The target is an AP10-like non-specific lipid-transfer protein from Myrtoideae, and the binder is a nanobody. The site is mostly helical, with adjoining loops, and mixes small, hydrophobic and charged side chains. These binding outcomes, like the structures behind them, are computed rather than measured.

Target sequence: MGSTTSNRQLAAKVLFFLIIMFMSSNPANSITCQDALKVILPCGPFALGTVPPPPSAACCSGAHTLASMADSTEARRTLCQCYKDIPPSVGIKPERVQQIPQYCKVDVTIPTDPHVDCSSIP

Starting nanobody: QVQLVESGGGLVQAGGSLRLSCAASGSISSFFGMGWYRQAPGKQREVVATSYESGSINYADSVKGRFTISRDNDKNTVDLQMNNLKPEDTADYYCRAIRIDDDGYPTDYWGQGTQVTVSS

Predicted complex (target, then binder):
Amino acid sequence: MGSTTSNRQLAAKVLFFLIIMFMSSNPANSITCQDALKVILPCGPFALGTVPPPPSAACCSGAHTLASMADSTEARRTLCQCYKDIPPSVGIKPERVQQIPQYCKVDVTIPTDPHVDCSSIP
Amino acid sequence: QVQLVESGGGLVQAGGSLRLSCAASGSISSFFGMGWYRQAPGKQREVVATSYESGSINYADSVKGRFTISRDNDKNTVDLQMNNLKPEDTADYYCRAIRIDDDGYPTDYWGQGTQVTVSS
């Protein structure tokens, strides 16, 4: 993944991610990964490491909105699984994702560790 | 500017029903989500139900099976049908709407609230 054309590479990664999230998210009684992605998309450049800290105001606004969507056990588990299902080839940097709650002053109700067991989340 | 106006609150006996309605001004076909929150005296505001533009709906565990949220894009409204009401449902109920603008910025809008009182 050595492309320096960030707009095309970001667009391709986002499109691929949306396709995967749609295919893995069946109709349900709770939020979907597509719902989450629409809200958190402004965090993409920060999470990919293509811009320096801090995350943008839009990213932080999205992070707060995403936290508010985690309002039931089912929603929190679904959001946890959405993050775990992001293919490594997308290039999300876990250390960057872990910094978002701190920079944006968001309560960490959804684990940012990709190895967590999402079914254990209360 | 978006404005949300709630209606339908009131006094009802336990076991009764109420239907809350929230009307949003302006072009609302672009709302990412619309829903209801409530706040009882001395307690934190909590989610009741949220309807997302994808068709997804999220209910608080305490209201599942009793409350039904529905959205009417033609009328720019979101409604909450509340059945089998309990005294514990007594609260101010607030309409919430989420808009995502063309730059991807999510923005929250809140109504002024409508009071629901459930007497035993």

Numbering is sequential along each chain, not an antibody scheme. Every replacement is in the nanobody, and each trial is built on and compared with the current lead, initially the starting design.

Q: What does Y52V/G104W, in CDR2 and CDR3, do in trial 1?

A: Predicted binding is greatly reduced. Y52 lies against the target's I31, D35 and M69, while G104 only grazes the target's P42. The variant has no reliable pose, so the cause could be the lost aromatic ring, the bulk replacing glycine, or both.

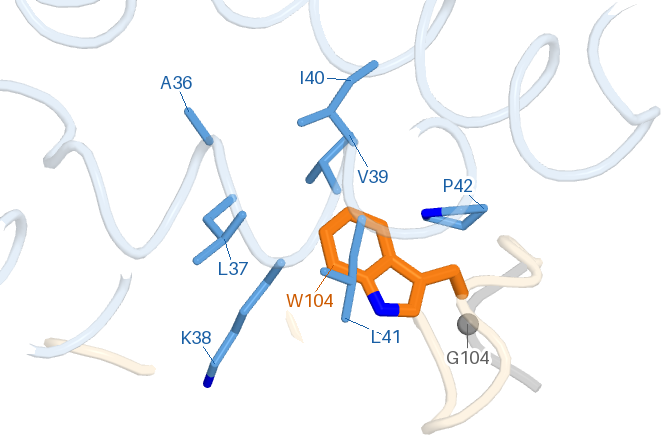
G104W overlaid on the earlier pose beside target residues A36 to P42, with the old side chain gray, the new one orange and the target blue. These views use one predicted model apiece and draw its polar contacts as dashes; the discussion ignores those that don't recur across predictions.

Q: How does Y52E/Y105F, also in CDR2 and CDR3, fare in trial 2?

A: It is a far poorer predicted binder, with no dependable pose. Y105 rests on the target's A57 and A58, and phenylalanine keeps its ring. Y52E looks more disruptive, putting negative charge near the target's acidic D35, though it is not tested alone.

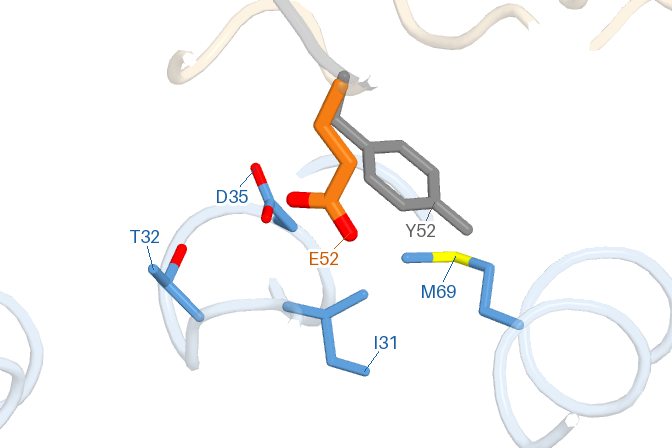
Y52E overlaid on the earlier pose near target I31, T32, D35 and M69.

Q: What follows from the CDR2 pair N58Y/Y59S in trial 3?

A: The modelled interaction gets much weaker. N58 hydrogen-bonds to the target's D71 and S72, and Y59 merely brushes that serine. Tyrosine may be too large at 58, but no trustworthy pose emerges to show it.

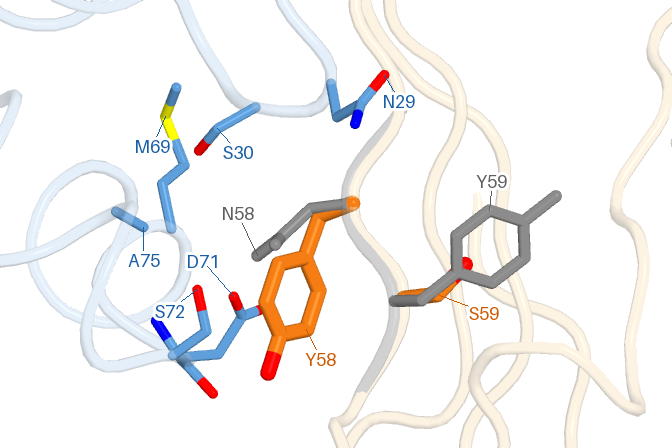
N58Y/Y59S overlaid on the earlier pose near target N29, S30, D71 and S72.

Q: Trial 4 makes T50N in CDR2 and Y105V in CDR3. What is the result?

A: Predicted binding is improved, and this becomes the current lead. T50 has no stable target contact, whereas the amide of N50 hydrogen-bonds to the target's D71. V105 keeps tyrosine's contact with the target's A58 but gives up A57. The new bond is a plausible benefit, though either replacement could be responsible.

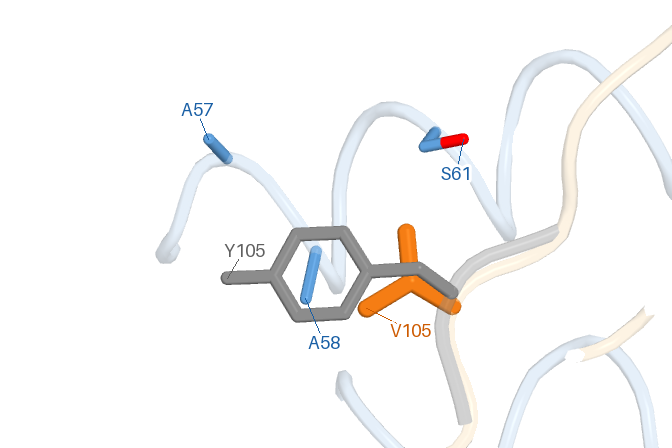
Y105V beside target A57, A58 and S61.

Q: What happens in trial 5, with F32L in CDR1 and D108R in CDR3?

A: Predicted binding is essentially unchanged, so the lead stays. F32 spans the target's D35, K38, V39 and M69, but leucine reaches only K38. D108 hardly meets the target's T65, while arginine lies against both H64 and T65. Nearby contacts also shift, and gains and losses may cancel.

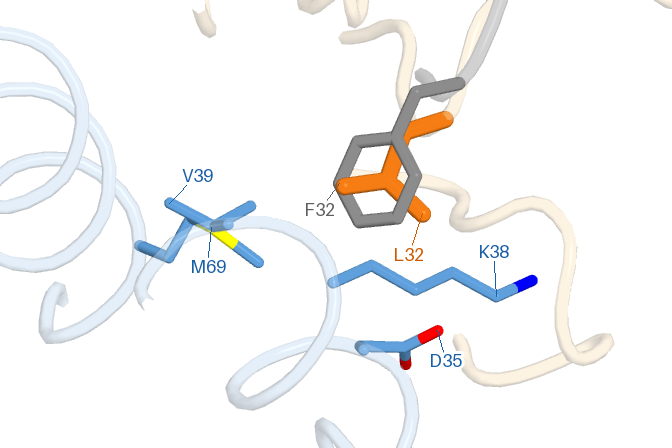
F32L with target D35, K38, V39 and M69.

Q: And when trial 6 pairs F32L with V105F?

A: The pair is predicted to impair binding. L32 again touches only the target's K38, while F105 adds the target's A57 to valine's contact with A58. The nanobody's I100 also leaves the target's K38. A ring at 105 seems not to make up for the ring lost at 32, and may carry its own cost.

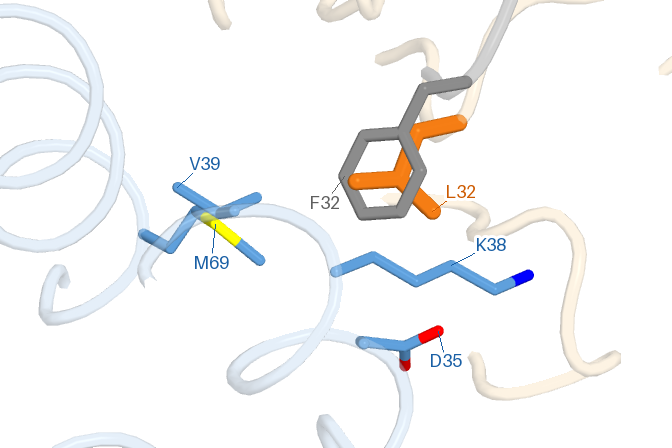
F32L alongside target D35, K38, V39 and M69.

Q: What is the effect of S56Q in CDR2 with V105L in trial 7?

A: This is expected to reduce affinity sharply. S56 hydrogen-bonds to the target's D35, but the longer glutamine rests on the target's T32 instead. L105 touches the target's A58 just as valine does, making the lost serine bond the likelier explanation.

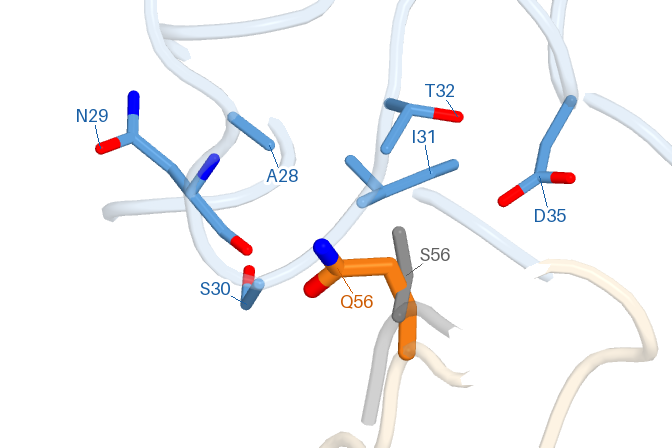
S56Q near target S30, I31, T32 and D35.

Q: How does N58L alone perform in trial 8?

A: It is a poorer predicted binder. Leucine's side chain cannot hydrogen-bond to the target's D71 and S72, and settles against the target's S30 and I31. The backbone bond from the nanobody's P106 to the target's S61 also disappears, suggesting that a hydrophobic group here disturbs the wider fit.

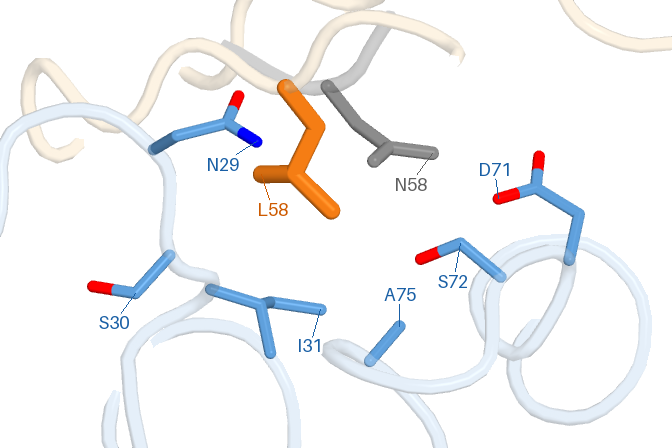
N58L among target S30, I31, D71 and S72.

Q: What does D108R do by itself in trial 9?

A: The modelled interaction gets stronger, and D108R joins the current lead. Where the short aspartate scarcely reaches the target's T65, arginine extends along H64 and T65 and hydrogen-bonds to T65 and the backbone of S61. Its length and donor groups appear to suit this polar helix face. The result also suggests that F32L offsets this benefit in trial 5.

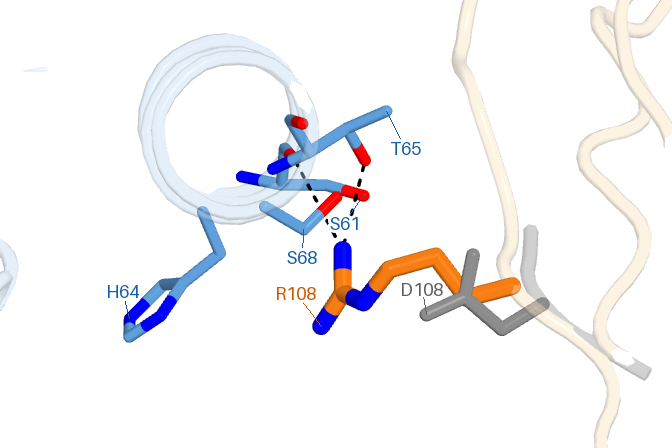
D108R with target S61, H64, T65 and S68.

Q: Trial 10 introduces Y52L/S54T in CDR2. How does it compare?

A: Predicted binding is much reduced. Y52 covers the target's hydrophobic I31 and M69, whereas leucine touches only the charged D35. T54 keeps serine's hydrogen bond to the target's D35, so losing the ring is the more probable cause, although threonine's extra methyl could matter.

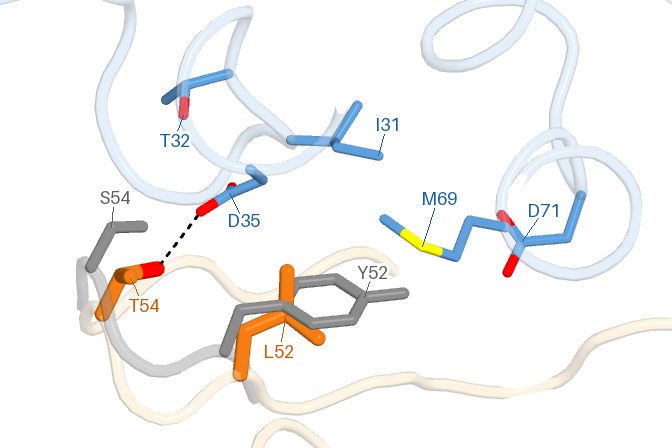
Y52L/S54T near target I31, D35 and M69.

Q: What comes of E53L/S56F, in the same loop, in trial 11?

A: The pair is predicted to impair binding severely, and the pose becomes uncertain. E53 forms a salt bridge with the target's K38, and S56 bonds to the target's D35. Neither hydrophobic replacement can supply those interactions, and their separate costs are unknown.

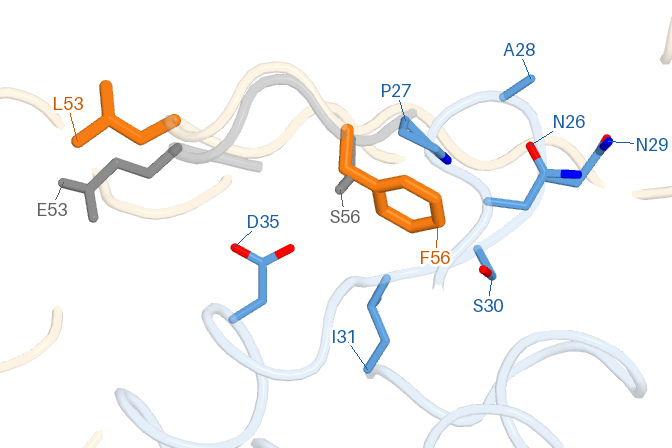
E53L/S56F overlaid on the earlier pose near target N29, S30, I31 and D35.

Q: What about F31L in CDR1 with R99D in CDR3, in trial 12?

A: The pair is expected to enhance affinity, and both are carried into the current lead. Neither position has a lasting target contact before or after, so the contacts do not explain the gain. Loop shape or overall charge might contribute.

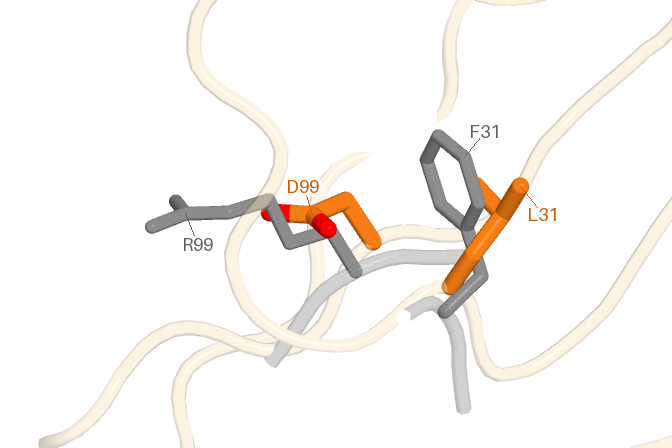
F31L/R99D, with no target residue close enough to be drawn.

Q: Where does N58S leave the design in trial 13?

A: Predicted binding is about the same, and the lead keeps N58. Serine gives up the hydrogen bonds to the target's D71 and S72 and only skims S30 and D71. Those bonds therefore look dispensable, and leucine's penalty may reflect its shape and hydrophobicity instead.

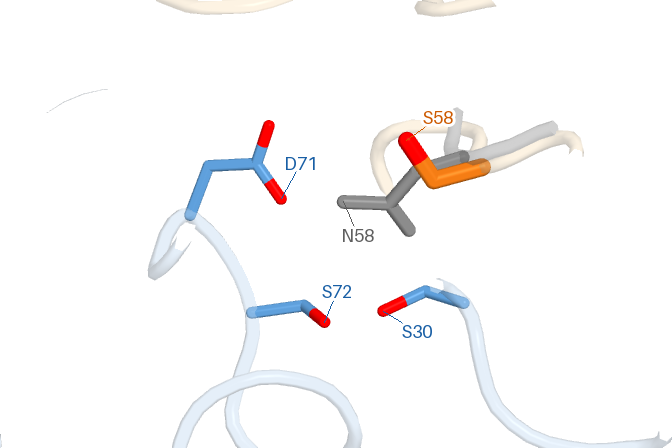
N58S near target S30, D71 and S72.

Q: What results when trial 14 combines F32L with I98L in CDR3?

A: The modelled interaction gets far weaker. Of phenylalanine's broad patch, L32 retains only the target's D35. L98 keeps isoleucine's contact with the target's T65 and adds M69, but the nanobody's S56 and R108 lose their bonds to the target's D35 and T65, respectively. Repacking at the centre may unsettle the polar contacts around it.

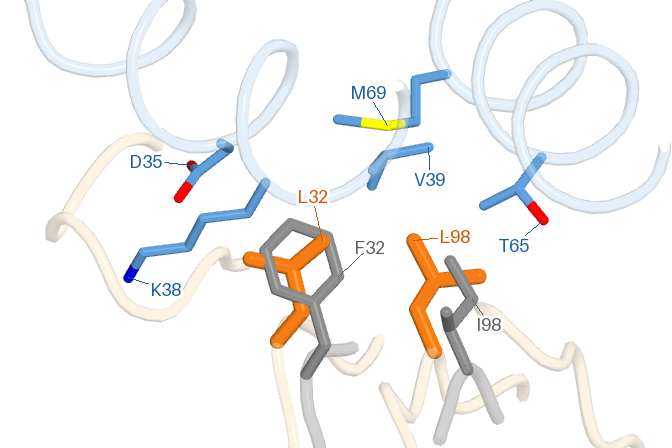
F32L/I98L with target D35, K38, V39, T65 and M69.

Q: How does S54Q in CDR2 with I98D fare in trial 15?

A: It is a much poorer predicted binder, without a credible pose. S54 bonds to the target's D35, and I98 sits against the target's T65. Glutamine may be too long for the first role, and aspartate may bury a charge in the second, but the trial cannot separate them.

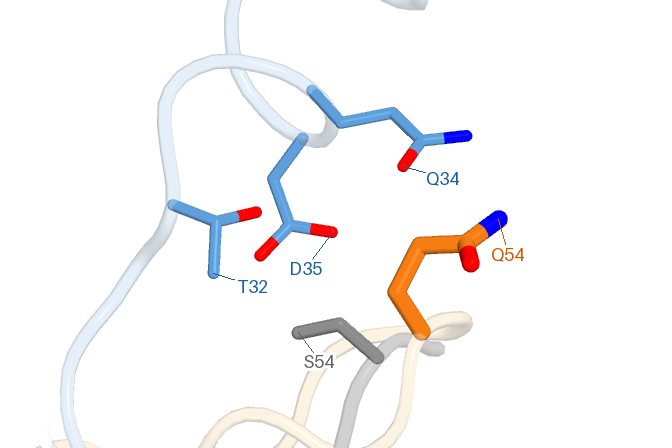
S54Q near target T32, Q34 and D35.

The best design overall is the lead from trial 12, carrying F31L/T50N/R99D/Y105V/D108R. It is a far better predicted binder than the start, with a confidently modelled interface.

Final nanobody: QVQLVESGGGLVQAGGSLRLSCAASGSISSLFGMGWYRQAPGKQREVVANSYESGSINYADSVKGRFTISRDNDKNTVDLQMNNLKPEDTADYYCRAIDIDDDGVPTRYWGQGTQVTVSS

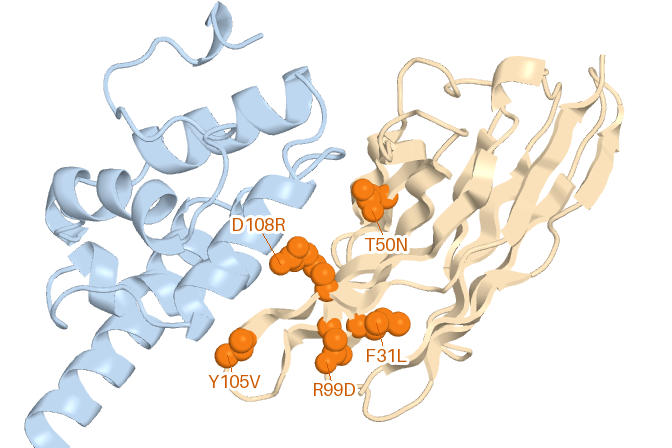
The whole final complex, with the target pale blue, the nanobody pale orange and side chains that differ from the start as orange spheres.

For this target, the predictions favor aromatic rings at nanobody positions 32 and 52, with F32 across the target's D35, K38, V39 and M69, and Y52 over its I31 and M69. Hydrophobic I98, I100 and P106 extend the packing, and valine suffices at 105.

Around this core they favor polar partners: small serines at 54 and 56 for the target's D35, acidic E53 for its K38, N50 for its D71, and R96 for its S68. A long, hydrogen-bonding arginine at 108, against the target's H64 and T65, is the one gain shown by a single replacement. Position 58 accepts a small polar residue, either asparagine or serine.

The predictions argue against leucine at 58. Less certainly, since the evidence comes from paired replacements, they discourage removing either ring, enlarging the serines, making 53 hydrophobic or putting a charge at 98.